A leucine on a helix of the target sits at the center of this site, surrounded by an alanine, a leucine and a tryptophan from the starting nanobody. The target is peptide methionine sulfoxide reductase from Rhodobacterales, and the nanobody's CDR2 and CDR3 loops reach past that helix onto neighboring strands. All structures here are modeled, so every effect on binding is a prediction rather than a measurement.

Target sequence: MGHFTGRAGGKRYGVVRQAFAGGRAEKLVAEELGGADYVSLNLYRLGSGARLKPCEMPEEKVMRFVLELVPE

Starting nanobody: EVQLVESGGGLVQAGGSLRLFCAASGFTLSTYGVAWLRQAPGKRREWVAMIYNDGETSYADSVKDRFTISRDNAKNTVSLQMNSLKPEDTAIYFCAARSDLLYFNGPEVSHWGQGTQVTVSS

Predicted complex (target, then binder):
Amino acid sequence: MGHFTGRAGGKRYGVVRQAFAGGRAEKLVAEELGGADYVSLNLYRLGSGARLKPCEMPEEKVMRFVLELVPE
Amino acid sequence: EVQLVESGGGLVQAGGSLRLFCAASGFTLSTYGVAWLRQAPGKRREWVAMIYNDGETSYADSVKDRFTISRDNAKNTVSLQMNSLKPEDTAIYFCAARSDLLYFNGPEVSHWGQGTQVTVSS
Repeated sequence: MGHFTGRAGGKRYGVVRQAFAGGRAEKLVAEELGGADYVSLNLYRLGSGARLKPCEMPEEKVMRFVLELVPE
Repeated sequence: EVQLVESGGGLVQAGGSLRLFCAASGFTLSTYGVAWLRQAPGKRREWVAMIYNDGETSYADSVKDRFTISRDNAKNTVSLQMNSLKPEDTAIYFCAARSDLLYFNGPEVSHWGQGTQVTVSS
């Protein structure tokens, strides 16, 4: 189970990443440290690429988060 | 040196069309997912569209059916066709490229361009 801290949009997050289905799928959950923000998504690996699917939240939020995230 | 450069921005009347380009130098875009994001003054940057390295696409609800993202690997570019433009589409548009959207524990981060201004007048 992967766990790290990262920054996105000027906020710090605790990030947990858990692989399943032999590594072909992953779930990411990020919670803002000292705040209330929350991001959840699945990543599915399809041949040469990946697919990101939000977990019950706007795709815009999830895409912005992933593109802006920088691990510490 | 690794660089993304956006172009094609400008002033257009509402209902008009514009095409943006994102050109890469120093690396090959064909193995990257590429996204467009935009930022209006005083607002948080928002995601607009994504094209994966296998050609699949996804769009924000606010631009769906009006914007089309496409990839030209021979020219090492990604473009964004924007139709039926509205004043709320006014923003600086950025492209970003990332080879692994969930890679958190290595040197890989998103590459960003400097942005190109789009202004839609009413």

Numbering is sequential along each chain and follows no antibody scheme. Each candidate is made from the current lead, the best design up to that point.

What does S110Y do in CDR3, where the starting serine has no steady contact with the target? Predicted binding is reduced. The tyrosine finds no partner either, and the binder loses packing against target R64 and L52. The local contacts do not explain why.

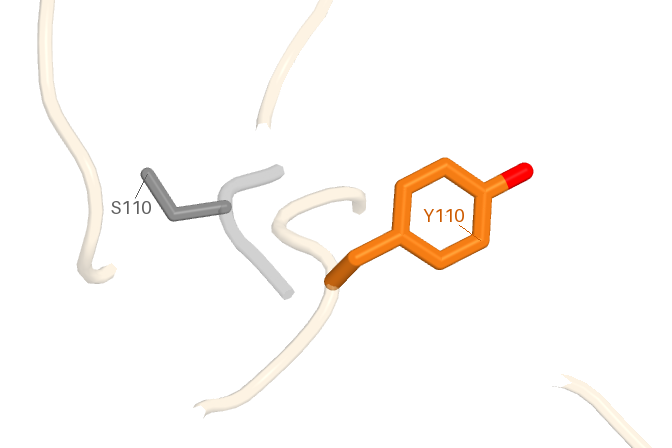
S110Y, with the old binder laid onto the new pose and no target residue near enough to draw; close-ups show old side chains gray, new ones orange and target residues blue. The close-ups each come from a single predicted structure, whose polar contacts are dashed; a bond that most other predictions lack is treated as absent in the text.

In CDR2, Y52 rests on target A50 and R51, and S58 hydrogen-bonds to target E59. How do the charges of Y52D and S58K fare there? The calculation strongly disfavors them, and no reliable pose emerges. Although each charge looks complementary to a target neighbor, that apparently cannot replace the original packing and hydrogen bond.

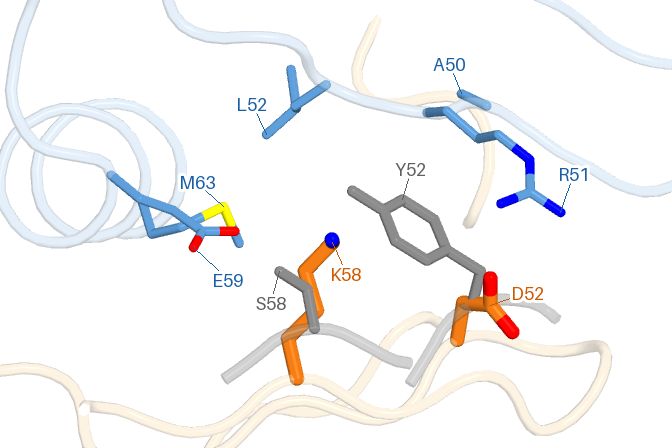
Y52D and S58K beside target A50, R51, L52, E59 and M63.

What about Y52I with F104T, replacing one ring that meets target A50 and R51 and another that meets target F4, L28 and L69? Predicted affinity is far lower. The model cannot place the binder with confidence. Lost aromatic packing is a plausible cause, though the two changes cannot be separated.

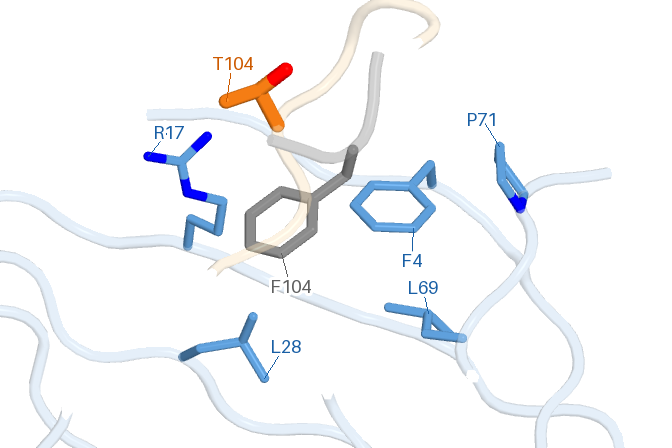
F104T with target F4, R17, L28, L69 and P71.

In CDR3, L102 touches target E26 and L43 and makes a backbone hydrogen bond to target R17, while F104 covers the hydrophobic patch around target F4. What follows from L102F with F104D? Predicted binding is improved, and this candidate becomes the current lead. F102 spreads across target E26, L43, Y44 and R45. D104 takes over the backbone bond and replaces binder D100 as the salt-bridge partner of target R45, despite lying near acidic target E26. Binder Y103 now meets target F4, suggesting that the loop rearranges to serve both the charged and the hydrophobic surface.

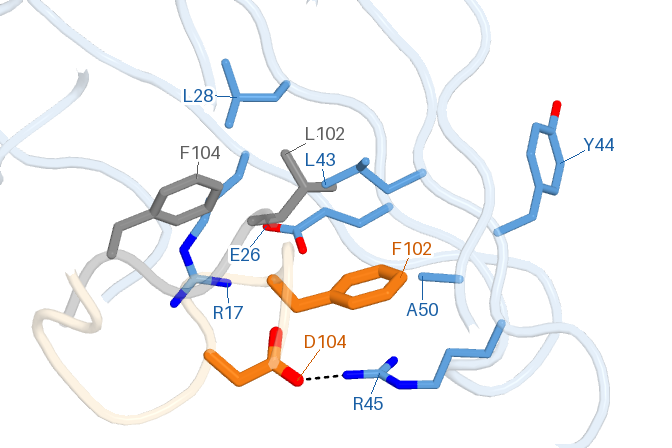
L102F and F104D among target R17, E26, L43, Y44 and R45.

With D104 bonded to target R17 and R45, and P107 lying against target P71, what is the effect of D104L plus P107Q? The pair is disfavored by the calculation. L104 returns to the hydrophobic patch, binder Y103 leaves target F4, and Q107 holds nothing steadily. Undoing the loop's new arrangement probably costs more than the leucine supplies.

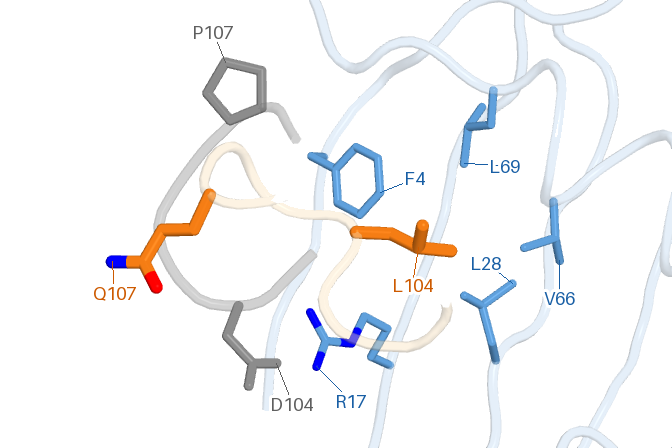
D104L and P107Q near target F4, R17, L28, V66 and L69, with the old binder laid onto the new pose.

Binder A35, in CDR1, touches the target's central leucine, L67. How does the larger side chain of A35I fare? Predicted binding is sharply reduced, and no dependable pose remains. The likely reason is that this snug spot has no room for a branched side chain.

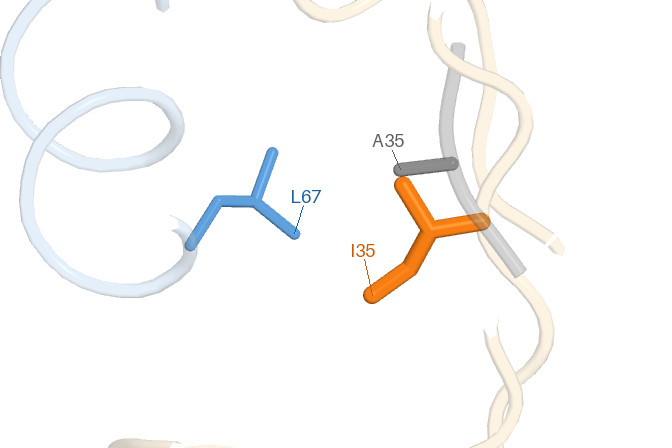
A35I next to target L67.

Nearby, binder G33 makes no lasting contact. What happens with G33Y? Predicted affinity is higher, and the change is carried forward. The tyrosine lies against target A50 and hydrogen-bonds to its backbone, apparently filling unused space beside a strand.

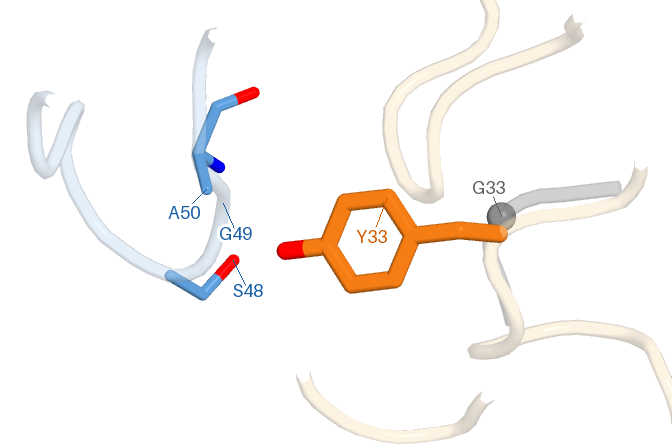
G33Y with target S48, G49 and A50.

In the current lead, S110 hydrogen-bonds to the backbone of target L67. Does S110T make a difference? Predicted binding is essentially unchanged, so serine stays. Threonine keeps the bond and adds packing on the same leucine, which seems to be worth little.

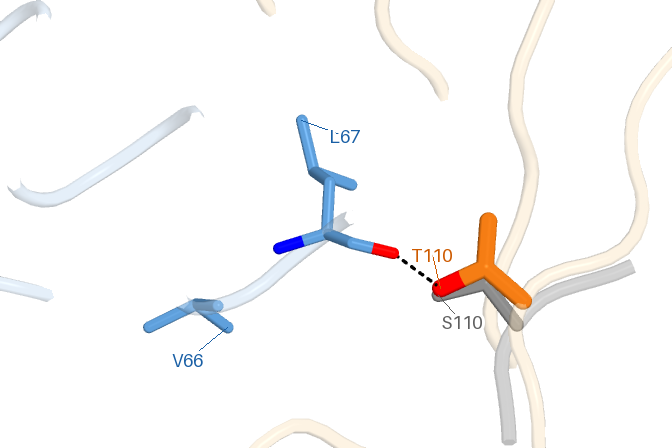
S110T beside target V66 and L67.

What does P107A do, given that this CDR3 proline touches target F4 and P71? The calculation rates it about the same, and proline is kept. Alanine has no steady contact, but binder W47 reaches target L67 and binder D54 bonds to target S48. Either the proline's contacts matter little or such shifts compensate.

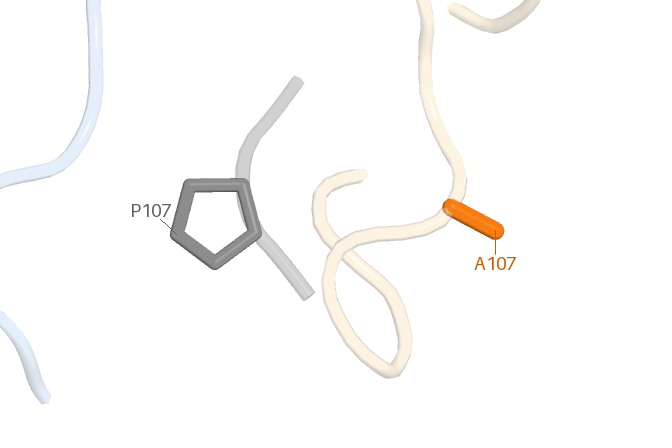
P107A, with the old binder laid onto the new pose and no target residue close enough to show.

Target R51 forms a salt bridge with binder D54 and leans on binder E56. How does it respond to D54T with E56R? Predicted affinity is lower. T54 bonds to the backbone of target S48, but the salt bridge is gone and R56 sets a positive charge beside the target arginine. Both effects could contribute.

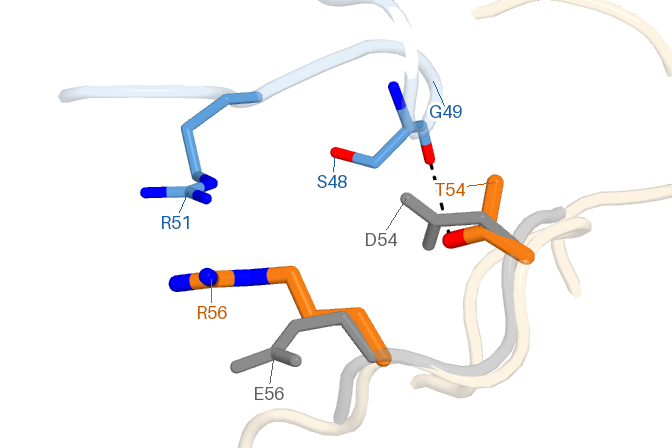
D54T and E56R around target S48, G49 and R51.

Binder Y33 holds target A50 through packing and a hydrogen bond, and binder E56 contacts target R51. What comes of Y33R with E56D? Predicted binding is greatly reduced. D56 gains a salt bridge to target R51, but R33 only rests on target G49, and binder Y52 also loses target A50. Releasing that alanine plausibly outweighs the new charge pair.

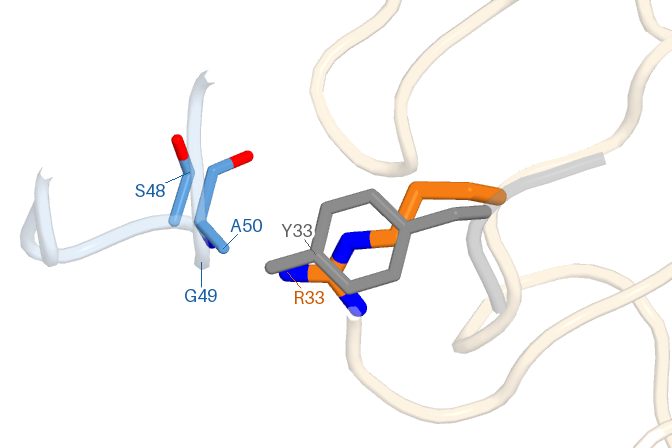
Y33R with target S48, G49 and A50.

Y52W enlarges the ring lying on target A50 and R51, while G106S alters a CDR3 position with no steady contact. Where does this pair land? It is disfavored by the calculation. Tryptophan additionally reaches target L52 and M63, serine finds no partner, and binder S58 loses its bond to target E59. The larger ring may disturb its neighbors, although its effect is not isolated.

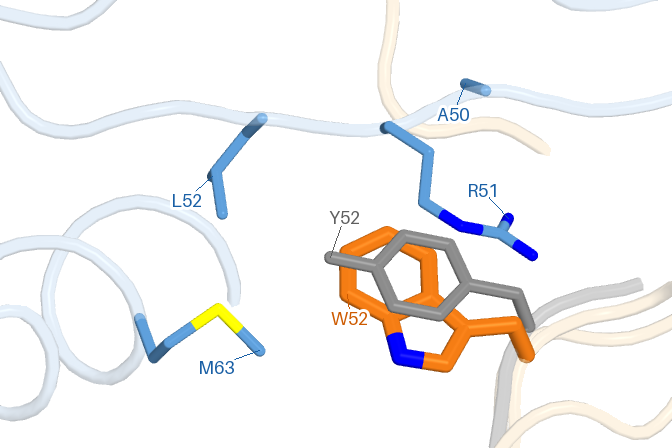
Y52W against target A50, R51, L52 and M63.

And Y52F at that same spot, together with R98F, where the CDR3 arginine touches target L67? Predicted affinity falls steeply, with no trustworthy pose to inspect. The missing hydroxyl, a rigid ring crowding the helix, or both could be responsible.

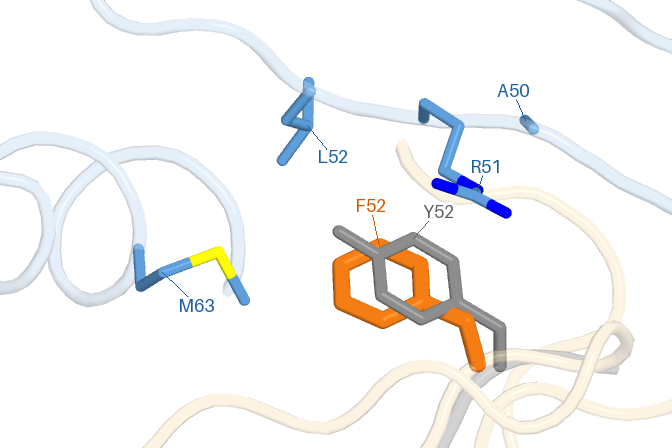
Y52F with target A50, R51, L52 and M63.

What does Y52A do by itself, taking the ring away from target A50 and R51? Predicted binding is reduced. Alanine makes no stable contact, which suggests that the tyrosine supplies useful packing. The loss is milder than for the pairs containing Y52D, Y52I or Y52F, so tyrosine's absence alone probably does not explain those.

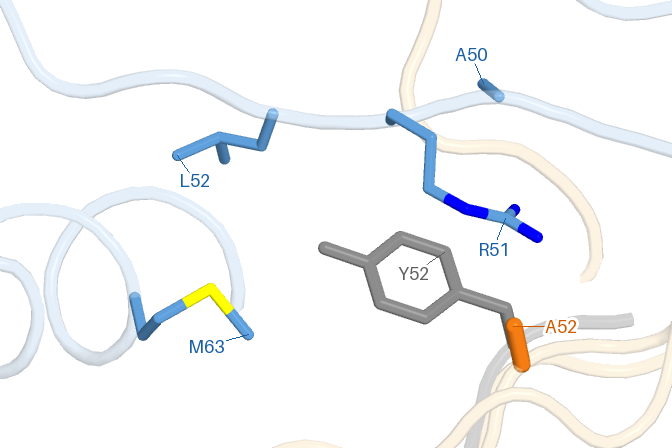
Y52A near target A50, R51, L52 and M63.

Binder A35 meets target L67, while binder Y103 covers target F4, R17, L28 and L69 and makes a backbone bond to that arginine. How do A35M and Y103L fare together? The calculation strongly disfavors them. Methionine still touches the helix, but L103 only grazes its patch. Lost aromatic coverage may be the cause, though A35I suggests that crowding could contribute too.

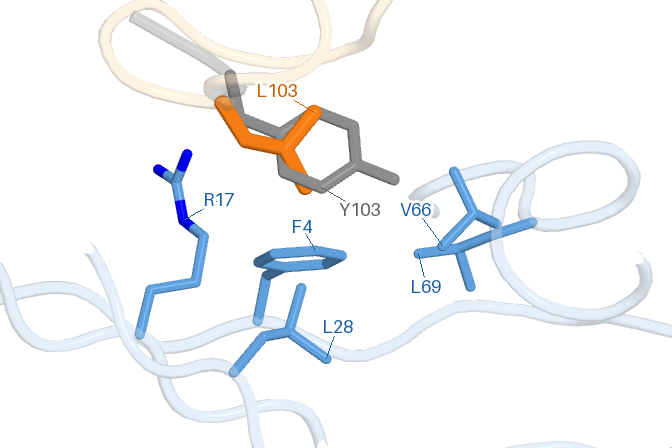
Y103L among target F4, R17, L28, V66 and L69.

What is the effect of D54V alone, where the aspartate pairs with target R51? Predicted affinity is lower. Valine settles against target S48, and binder E56 takes up a salt bridge with the arginine. That substitute apparently falls short of having the acid at position 54.

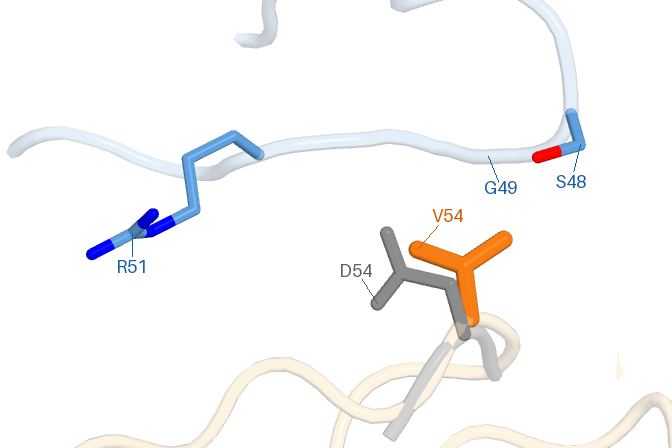
D54V beside target S48, G49 and R51.

Binder F102 now spans target E26, L43, Y44, R45 and A50. What happens when F102L restores the starting residue? Predicted binding is reduced. Leucine keeps a backbone bond to target R17 but no longer reaches target E26 or Y44. This single change supports the idea that a broad ring suits these strands.

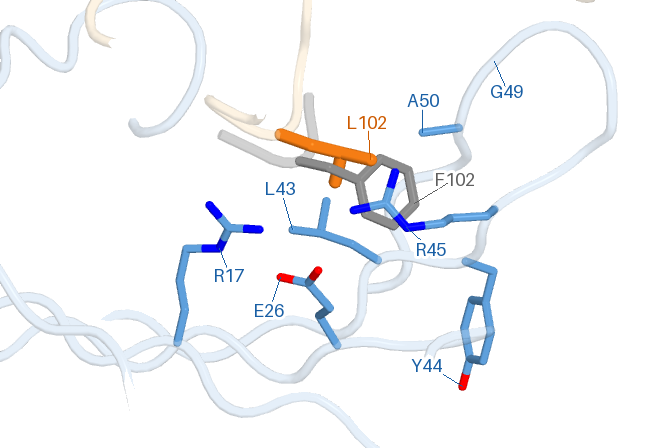
F102L with target R17, E26, L43, Y44, R45 and A50.

Binder E56 rests on target R51, and binder G106 still lacks a steady partner. What do E56Y and G106Y bring? The pair is favored by the calculation and joins the current lead. Y56 keeps the arginine contact, while Y106 lies on target P71 and hydrogen-bonds to the backbone of target E72. The new foothold may explain the gain, but rings also pack well against arginine, so neither change earns sole credit.

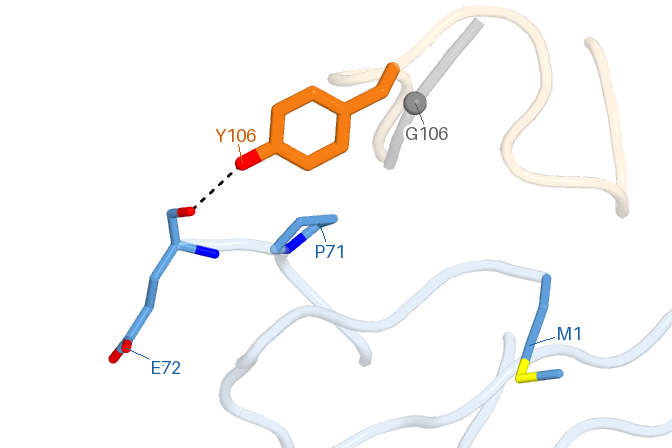
G106Y near target M1, P71 and E72.

In CDR2, N53 bonds to the backbone of target S48, and D54 pairs with target R51. What results from N53R with D54Y? Predicted affinity is much lower. R53 has no steady partner, Y54 lies on target S48 and G49, and binder Y33 loses its bond to target A50. The added packing seems a poor exchange for this polar network.

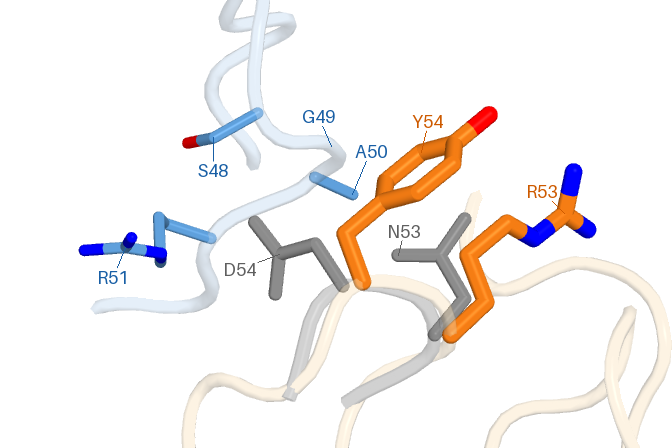
N53R and D54Y with target S48, G49, A50 and R51.

The best design overall carries G33Y, E56Y, L102F, F104D and G106Y. Its interface is modeled with confidence, and its predicted binding is greatly improved over the start.

Final nanobody: EVQLVESGGGLVQAGGSLRLFCAASGFTLSTYYVAWLRQAPGKRREWVAMIYNDGYTSYADSVKDRFTISRDNAKNTVSLQMNSLKPEDTAIYFCAARSDLFYDNYPEVSHWGQGTQVTVSS

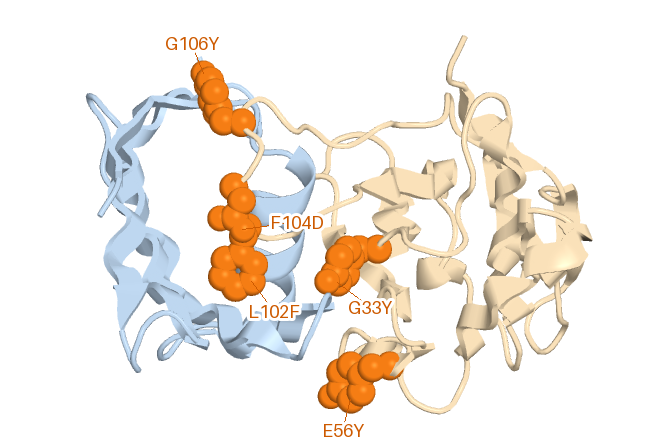
The whole final complex, with the target pale blue, the binder pale orange and side chains that differ from the start as orange spheres.

What, then, does this target want? On its helix, the predictions favor a close fit around target L67, with a small alanine at binder position 35. Framework L37, W47 and W112 supply packing there, and binder R45 pairs with target E68, though none of these four is varied. On the strands, the predictions favor aromatic binder residues: Y33 and Y52 near target A50, F102 across target L43 and R45, and probably Y103 on target F4. Binder Y56 and Y106 are favored as a pair.

The target's arginines appear to want acids in particular places, with binder D54 facing target R51 and, less certainly, binder D104 facing target R17 and R45. Alanine at binder position 107 and threonine at 110 are tolerated. The calculations argue against extra bulk at 35, tyrosine at 110, removing the rings at 52 or 102, and trading CDR2's polar bonds for packing alone.